The target is the addiction module toxin, a RelE/StbE family protein, from the endosymbiont GvMRE of Glomus versiforme, and the binder is a 65-residue minibinder.

Target sequence: MYKVEWKDEALEGLAEIGLAGKKIKDRVETHLVKNPTGLGKPLKGDNFKGLWKYRCFDKYRVIYQVLKTRLIITVVEAGLRKDIYRKLGRKF

Starting binder sequence, the first current lead: MSIVEEFRKMVASVNSDEAGVRALKRLKKAIKEVRREKEDKEELEELVDILWELLEKIEERRRRR

Here is the predicted structure of the unmutated complex.
């Protein structure tokens, strides 16, 4: 079972979403951890190499890294589908 | 008293919609300040949990009206 680490910006992204953010965090910590590379899809583009996306409740996206050797998922961003690449662009 | 304990007490004492709105504004500001300071990850997580508790309390009061 994977452990989940949340970057500060991902936590703030969940807070911005409101109550749905609580449900997203729950889904990640109980479901995504079971199969992070099967339930998510890798992001395309050289700037996003090593990043994965997980669709949550249709309109939300969770962006994360998977470290298989230590069974760690690191969530780097969370937000609306329409905002997620813009939010990632500020990091990369 | 820690900032987390301060906000827990503030949210527990919310008894009106106006108090809830004021609490939400203050809590959102505190979350941004804690993140900017990079002080304590646990503190940030606890403030976010309190934010969700406040939002649930606001929703509950709205349903009673």
């Amino acid at each position: 079972m994977y452990k989940v680490e949340w970057k500060d910006e991902a936590l703030e992204g969940l807070a911005e979403i409101g109550l749905a953010g609580k449900k997203i965090k729950d889904r990640v910590e109980t479901h995504l951890v079971k199969n992070p590379t099967g339930l998510g899809k890798p992001l395309k583009g050289d700037n996003f190499k090593g990043l994965w996306k997980y669709r949550c409740f249709d309109k939300y996206r969770v962006i994360y890294q998977v470290l298989k050797t230590r069974l760690i998922i690191t969530v780097v961003e969370a937000g609306l589908r329409k905002d997620i690449y813009r939010k990632l662009g500020r990091k990369f | 008293m820690s900032i987390v304990e301060e906000f827990r007490k503030m949210v527990a004492s919310v008894n009106s919609d106006e108090a809830g709105v004021r609490a939400l504004k203050r809590l959102k500001k505190a979350i941004k300040e804690v993140r900017r300071e990079k002080e304590d990850k646990e503190e940030l997580e606890e403030l976010v949990d309190i934010l969700w508790e406040l939002l649930e309390k606001i929703e509950e009061r709205r349903r009673r009206r």

Every structure and every binding outcome described here was computed by a prediction model; none was measured in a laboratory.

Round 1 makes three substitutions in the binder at once: S13D+R35K+I50A. S13 is in helix 1, R35 in helix 2 and I50 in helix 3. R35K keeps the positive charge on a slightly different side chain, S13D adds a negative charge, and I50A trims a greasy side chain. How does the variant compare with the starting design?

Result: It is about as likely to bind as the current lead, by the model, so the starting design stays in place. Binder R35 lies against target D8, E9 and E12 and forms salt bridges with E9 and E12. K35 keeps E9 and E12 as neighbors but holds only the E12 salt bridge. Neither D13 nor A50 has a steady target contact, and nor did the residues they replace. Binder W52 picks up target L19. A plausible inference is that lysine does much the same job as arginine here, since both carry a positive charge to an acidic patch.

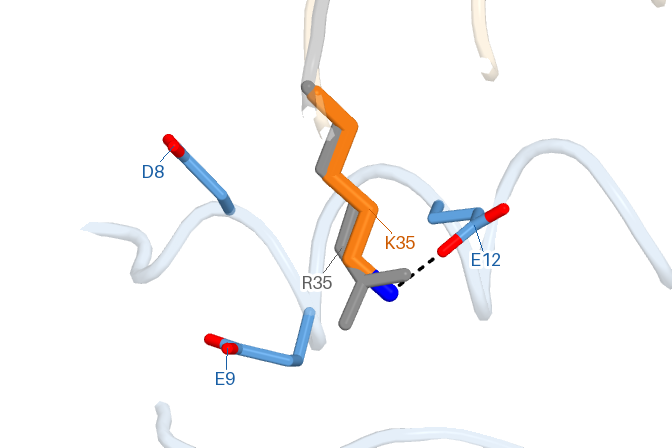
Close-up of binder R35K beside target D8, E9 and E12, with the old side chain gray, the new one orange and the target's residues blue. Only one of the repeated predictions is pictured each time, with dashes for its possible hydrogen bonds; some don't hold up in repeat predictions, and the text doesn't count them.

Round 2 starts again from the original design and makes one substitution, W52F, in helix 3 of the binder. One aromatic side chain replaces another, but phenylalanine is smaller and lacks tryptophan's polar N–H group. Does the smaller ring serve as well?

Result: The variant is less likely to bind, by the model, and the current lead is kept. Binder W52 rests against target L14, G21, K22 and K25, and its side chain hydrogen-bonds to the backbone of target G18. With F52 the model settles on no reliable placement, so there are no new contacts to compare. The loss probably reflects the smaller surface and the missing hydrogen bond, at least in this version of the binder.

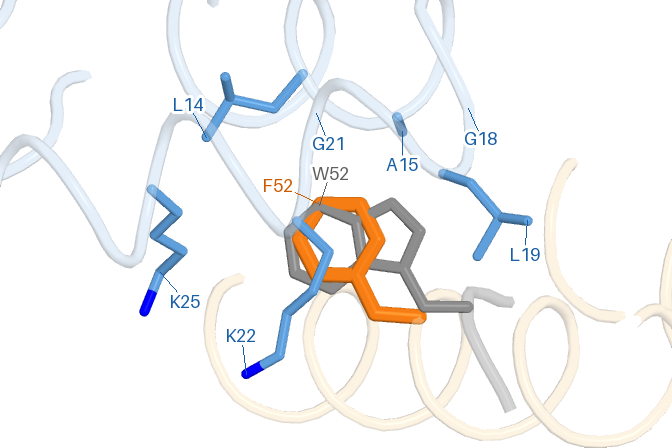
Close-up of binder W52F with target L14, A15, G18, L19, G21, K22 and K25.

Round 3 returns to position 35 in helix 2, this time alone: R35M. The long charged side chain becomes a long, flexible, uncharged one. What happens when the charge goes?

Result: The substitution is predicted to stabilize the complex, and M35 is carried forward in the new current lead. Binder R35 had touched target D8, E9 and E12 and paired with both glutamates. M35 touches the same three residues without any salt bridge, while binder W52 gains target L19. One inference is that the model gives more weight to uncharged packing here than to charge pairing, perhaps because a charged group must give up water to sit in an interface.

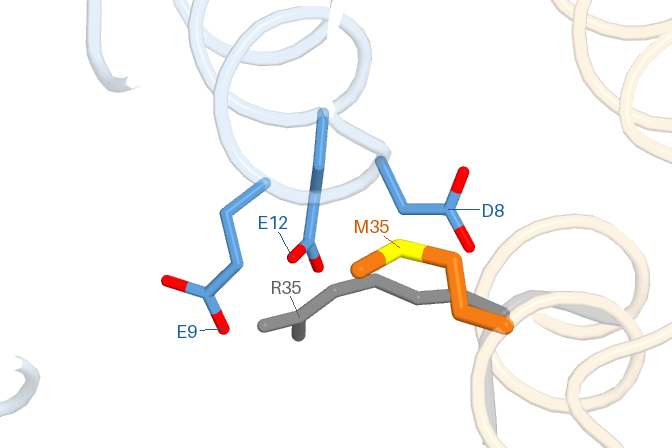
Close-up of binder R35M with target D8, E9 and E12.

Round 4 combines three substitutions in helix 3: E45R+W52F+E59M. The first reverses a charge, the second shrinks an aromatic ring, and the third replaces an acid with a greasy side chain. Do they work together on the M35 background?

Result: The trio is predicted to destabilize the complex strongly, and the current lead does not change. In that lead, binder E45 and E59 make only marginal contact with target L11 and L19. W52 does far more, reaching L14, L19, G21, K22 and K25 and hydrogen-bonding to the backbone of G18. The model finds no dependable pose for the variant. Losing tryptophan's larger surface may contribute, but the round cannot divide the blame among the three.

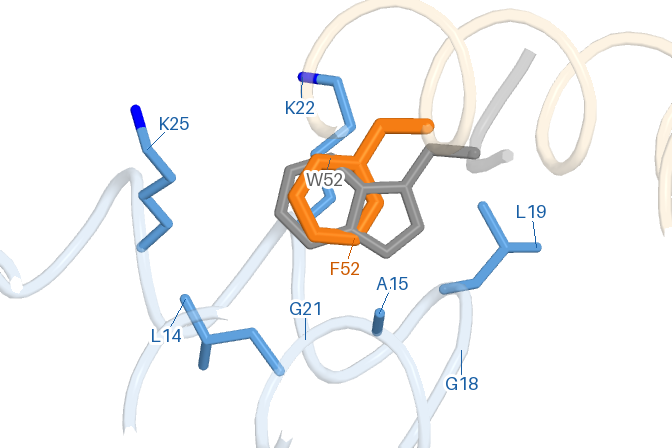
Close-up of binder W52F with target L14, A15, G18, L19, G21, K22 and K25.

Round 5 tests M35R+L44Y+E59I. M35R, in helix 2, restores the starting residue; L44Y and E59I are in helix 3, where one adds a bulkier ring with a hydroxyl and the other swaps an acid for a branched greasy side chain. Can position 35 take its charge back in this company?

Result: The variant is much less likely to bind, by the model, and M35, L44 and E59 all remain. Binder M35 covers target D8, E9 and E12, L44 sits against D8 and L11, and E59 only grazes L19. None of the replacements has a trustworthy placement. The larger, more polar tyrosine may fit poorly where leucine sat, though the three effects cannot be separated.

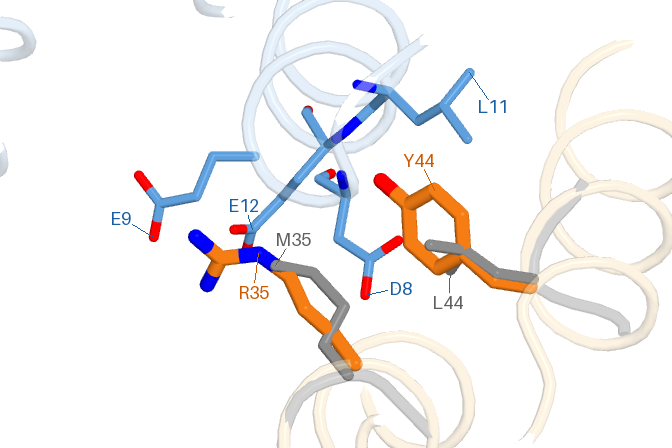
Close-up of binder M35R and L44Y, laid onto the earlier design's pose, with target D8, E9, L11 and E12.

Round 6 changes a single residue, K28L, in helix 2 of the binder. A positive charge gives way to a greasy side chain. Is that a gain or a loss?

Result: K28L is predicted to destabilize the complex by a wide margin, so K28 stays. Binder K28 has no steady contact with the target, and the model does not place L28 reliably. The contacts therefore offer no explanation. It may be that a greasy side chain without a partner is a liability, but that is only an inference.

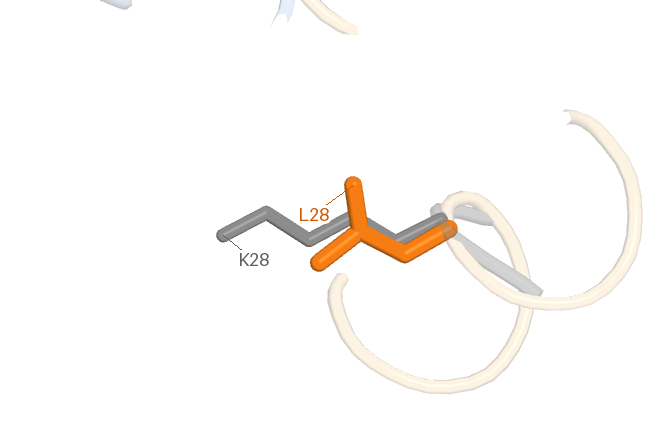
Close-up of binder K28L, laid onto the earlier design's pose, with no target residue close enough to be drawn.

Round 7 puts three substitutions into helix 3: L44E+L55I+E59D. One greasy residue becomes an acid, another changes only its branching, and an acid is shortened by one carbon. Which way does the balance fall?

Result: The combination is far less likely to bind, by the model, and the current lead holds. Binder L44 lies against target D8 and L11, L55 against G18 and L19, and E59 barely meets L19. No confident contacts can be read for the variant. L44E brings a negative charge close to the target's own acidic D8 and beside greasy L11, a likely source of trouble, although the other two changes were never separated from it.

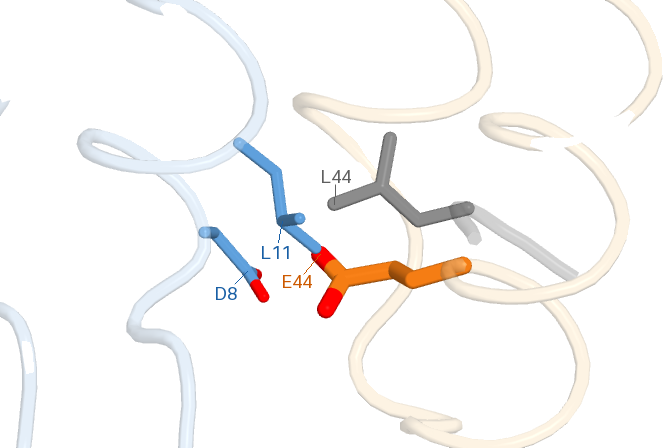
Close-up of binder L44E, laid onto the earlier design's pose, with target D8 and L11.

Round 8 tries G20A+M35K+W52F. G20 and M35 are in helix 2, and W52 is in helix 3. Alanine usually favors helix more than glycine does, lysine returns a positive charge to position 35, and phenylalanine again stands in for tryptophan. Is the package an improvement?

Result: It is predicted to destabilize the complex, and none of the three is kept. Binder G20 has no steady target contact. M35 covers target D8, E9 and E12, while W52 spans L14, L19, G21, K22 and K25 and hydrogen-bonds to the backbone of G18. The variant's pose is too uncertain to show what replaces these contacts. Giving up tryptophan's surface may again matter, but the blame stays shared.

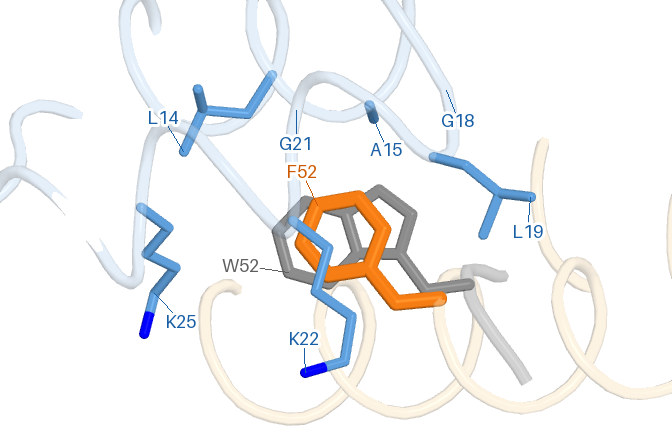
Close-up of binder W52F with target L14, A15, G18, L19, G21, K22 and K25.

Round 9 pairs two helix 3 substitutions, K41W+W52Q. One position trades a charge for a large aromatic ring; the other trades a large ring for a smaller polar side chain. Can tryptophan simply be moved?

Result: The pair is much less likely to bind, by the model, and both original residues stay. Binder K41 hydrogen-bonds through its side chain to the backbone of target W6 and forms a salt bridge with D8. W52 has its broad contact with L14, L19, G21, K22 and K25, plus the hydrogen bond to the backbone of G18. The new side chains have no reliable pose. Tryptophan cannot replace lysine's charge, and glutamine has no ring to replace tryptophan's, so either change could plausibly hurt.

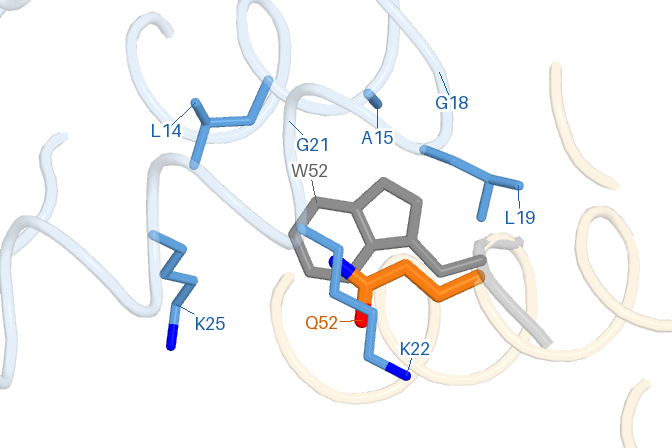
Close-up of binder W52Q, laid onto the earlier design's pose, with target L14, A15, G18, L19, G21, K22 and K25.

Round 10 looks away from the contact surface with D40P+E43T. D40 is in the loop before helix 3, and E43 is within that helix. Both substitutions remove a negative charge, and proline also restricts the backbone. Can such changes matter?

Result: The pair is predicted to stabilize the complex, and P40 and T43 join the current lead. Neither position has a steady target contact before or after, so the interface does not explain the gain. Proline may help by stiffening the binder's loop, but the two substitutions were not tested apart.

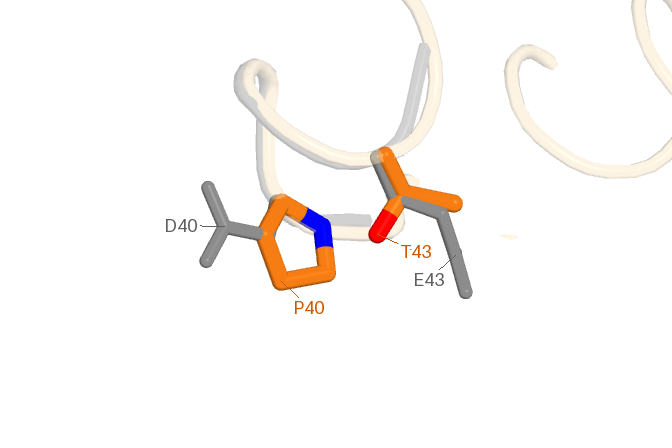
Close-up of binder D40P and E43T, with no target residue close enough to be drawn.

Round 11 applies E18A+L51V+W52F. E18 is in helix 2, the other two in helix 3. An acid becomes a small neutral residue, a leucine loses some bulk, and the tryptophan becomes phenylalanine on a background that now carries P40 and T43. Does the ring swap fare any differently?

Result: This variant is more likely to bind, by the model, and all three substitutions are carried forward. Binder F52 now has a clear placement against target L14, G18, G21 and K22, without W52's hydrogen bond or its contacts with L19 and K25. V51 touches A15 more lightly than L51 did, while V48 gains L11. Position 18 has no steady contact either way. The smaller residues may pack together better, but W52F cannot claim the credit alone.

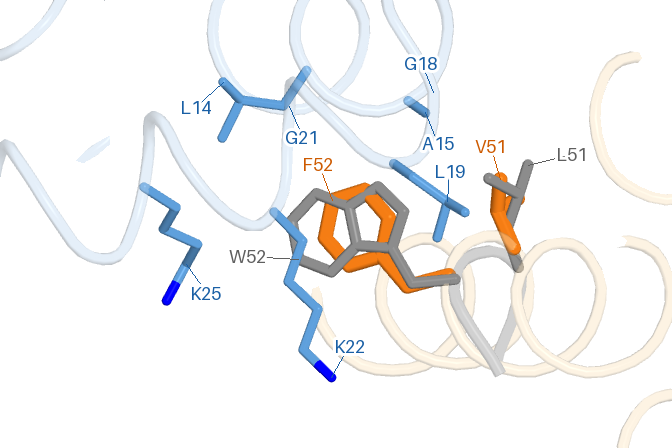
Close-up of binder W52F and L51V with target L14, A15, G18, L19, G21, K22 and K25.

Round 12 tests I31P+E45Q. I31 is in helix 2 and E45 in helix 3. Proline replaces a greasy residue in the middle of a helix, and glutamine removes a charge while keeping nearly the same size. What does the model make of them?

Result: The double substitution is predicted to destabilize the complex severely, and I31 and E45 remain. Binder I31 packs against target E12, and E45 just brushes L11; the variant yields no dependable contacts. Proline is a well-known helix breaker, so damage to helix 2 is the likelier cause, though E45Q was not tested alone.

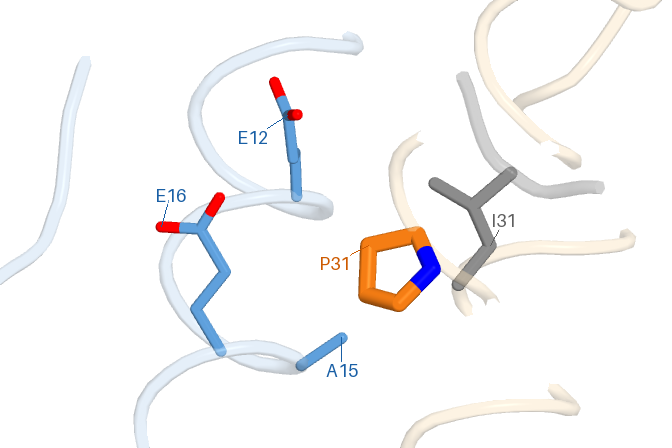
Close-up of binder I31P with target E12, A15 and E16.

Round 13 makes one conservative substitution, K32R, in helix 2. The positive charge stays, and the side chain becomes larger. Does the choice of basic residue count?

Result: The variant is roughly as likely to bind as the current lead, by the model, so K32 is retained. Binder K32 forms a salt bridge with target E12, whereas R32 only skims that residue. Keeping the same charge near an acidic residue may be why so little changes.

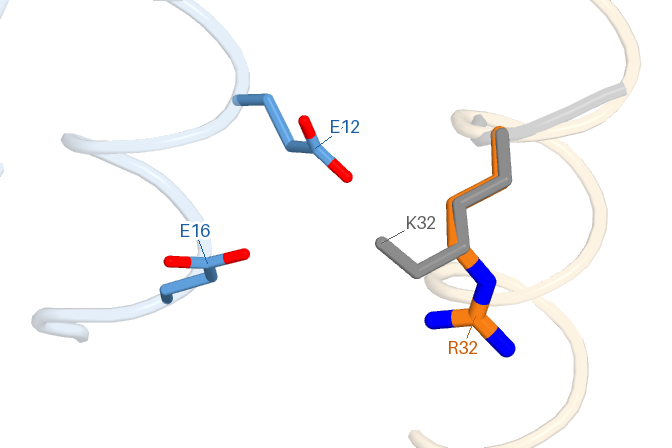
Close-up of binder K32R with target E12 and E16.

Round 14 changes one loop residue, E39A, next to P40. The substitution removes a negative charge and most of the side chain. Is the residue dispensable?

Result: E39A is predicted to stabilize the complex, and A39 enters the current lead. The residue has no steady target contact in either form, so the contacts leave the improvement unexplained. Since the substitution was made alone, the predicted gain does belong to it.

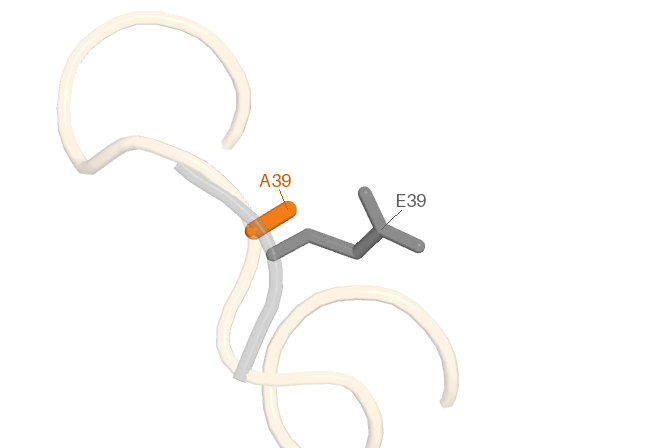
Close-up of binder E39A, with no target residue close enough to be drawn.

Round 15 combines K32N+V48M+F52W. K32 is in helix 2, and V48 and F52 are in helix 3. Asparagine removes a charge, methionine adds length, and tryptophan returns to position 52. Does the original ring still suit the altered binder?

Result: The trio is far less likely to bind, by the model, and the current lead stands. Binder K32 pairs with target E12, V48 packs against L11 and A15, and F52 meets L14, G18, G21 and K22. The variant has no settled pose. Loss of the positive charge facing E12 is one plausible cost; the larger side chains at 48 and 52 may be others.

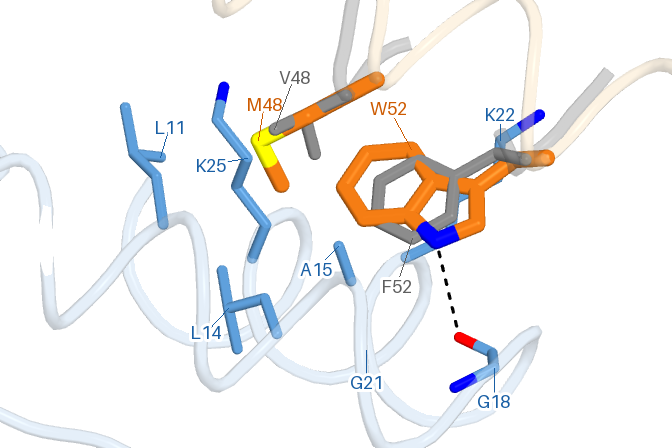
Close-up of binder F52W and V48M with target L11, L14, A15, G18, G21, K22 and K25.

Round 16 tries E45N+F52L, both in helix 3. The first swaps an acid for a shorter neutral residue; the second keeps a greasy side chain but removes the ring. Is greasiness enough at position 52?

Result: The pair is predicted to destabilize the complex strongly, and E45 and F52 are kept. Binder E45 has only slight contact with target L11, while F52 rests on L14, G18, G21 and K22. No reliable contacts emerge for N45 or L52. The flat aromatic ring may be what position 52 needs, but E45N clouds that reading.

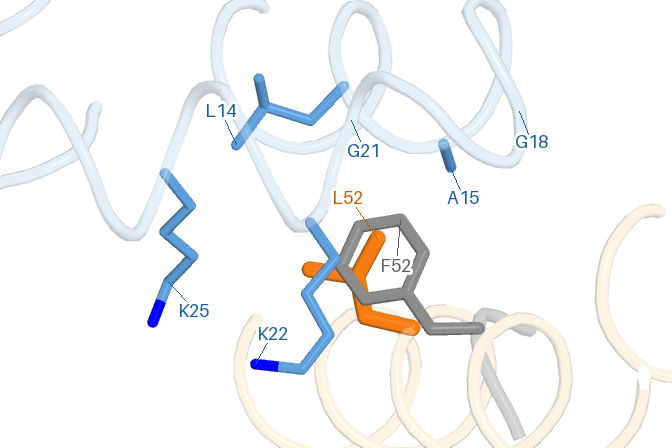
Close-up of binder F52L with target L14, A15, G18, G21, K22 and K25.

Round 17 isolates M35K in helix 2. Lysine could pair with the acidic residues nearby, while methionine cannot. Does the charge now pay its way?

Result: M35K is much less likely to bind, by the model, and M35 stays. Binder K35 touches the same target residues as M35, D8, E9 and E12, and even adds salt bridges with E9 and E12. Elsewhere, binder F52 loses G18, and E56 exchanges packing on L19 for K22. The local contacts alone would not forecast so large a drop; as in round 3, the cost of taking a charge out of water is a possible inference.

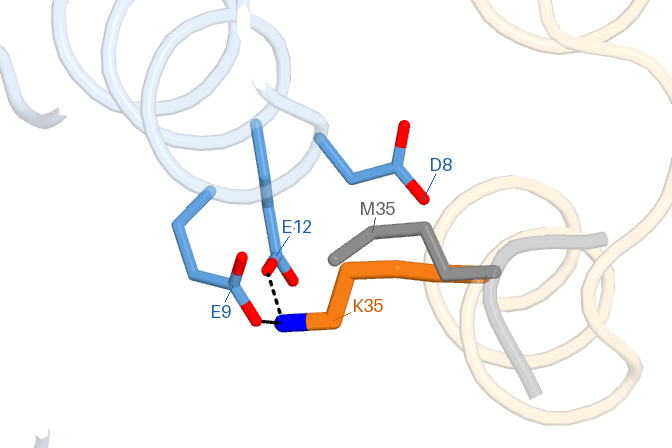
Close-up of binder M35K with target D8, E9 and E12.

Round 18 repeats K28L on the updated binder, again as a single substitution in helix 2. Has the changed background made room for leucine?

Result: K28L is again predicted to destabilize the complex by a large margin, and K28 remains. This time there is a visible pose: binder L28 packs against target A15, a contact K28 lacks, while F52 loses G18. One new greasy contact evidently does not secure a better prediction, and the contacts do not fully account for the size of the loss.

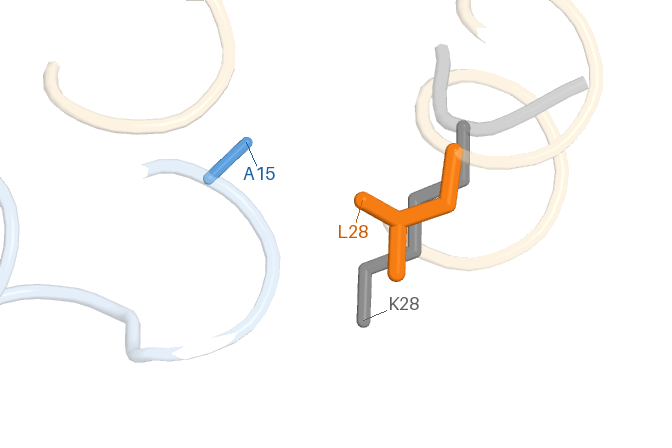
Close-up of binder K28L with target A15.

Round 19 places three substitutions in helix 2: L24E+K28L+K32R. A greasy residue becomes an acid at position 24, leucine is tried again at 28, and arginine replaces lysine at 32. Does the company change the verdict on L28?

Result: The trio is predicted to stabilize the complex, and all three substitutions are carried forward. Binder L28 packs against target A15 and E16, and R32 forms salt bridges with E12 and E16, where K32 paired only with E12. Position 24 has no steady target contact before or after. Binder K41 gains L11, and V51 now packs on A15. Greasy contact beside a charge pair may be a good mix here. K28L alone failed and K32R alone changed little on earlier leads, so the gain appears to depend on the combination; L24E was never tested alone.

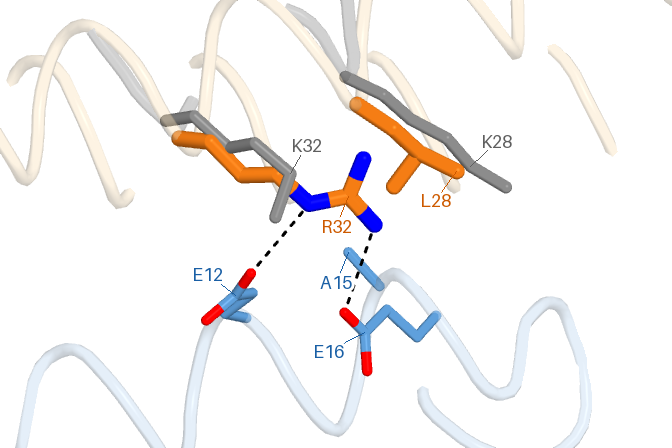
Close-up of binder K32R and K28L with target E12, A15 and E16.

The last current lead is the overall best, and the model rates it far more likely to bind than the starting design.

Final binder sequence: MSIVEEFRKMVASVNSDAAGVRAEKRLLKAIREVMREKAPKETLEELVDIVFELLEKIEERRRRR

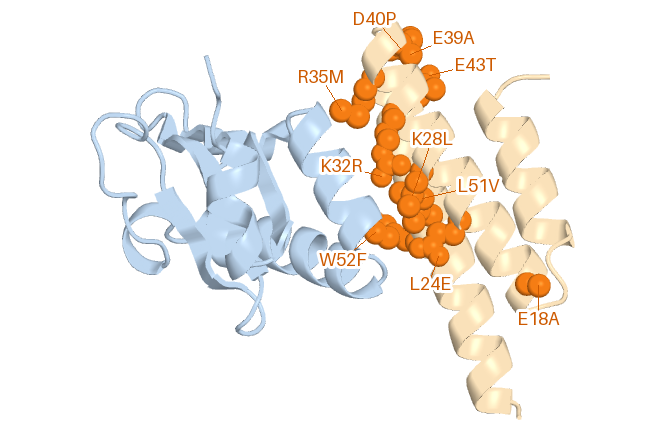
The whole final complex, with the target pale blue, the binder pale orange and the side chains that differ from the start shown as orange spheres.

What does this target want from a binder? The predictions favor a greasy stripe along binder helix 3, with L44, V48, V51, F52 and L55 covering target D8, L11, L14, A15, G18, L19, G21 and K22. Position 52 seems to need an aromatic ring: tryptophan served the early leads and phenylalanine the later ones, while glutamine and leucine fell in mixed rounds. Which ring is preferred appears to depend on the background. At 44, tyrosine and glutamate both appeared in losing combinations, so leucine is the safer choice.

Helix 2 faces the target's acidic D8, E9, E12 and E16, yet the predictions do not favor a positive charge everywhere. Position 35 prefers methionine, supported by single substitutions in both directions. Position 32 suits a basic residue, with arginine useful alongside E24 and L28. Leucine at 28 is favored only in that company. K41, which bonds to the backbone of target W6 and pairs with D8, is best left as lysine, as is E56, which pairs with target K22, as glutamate; K41 was challenged only once, with another change, and E56 never.

The predictions advise against proline inside helix 2, a negative charge at 44, and judging a substitution by its added contacts alone. They also favor attention to residues away from the interface: A39 helped by itself, and P40 with T43 helped as a pair, though no contact explains why.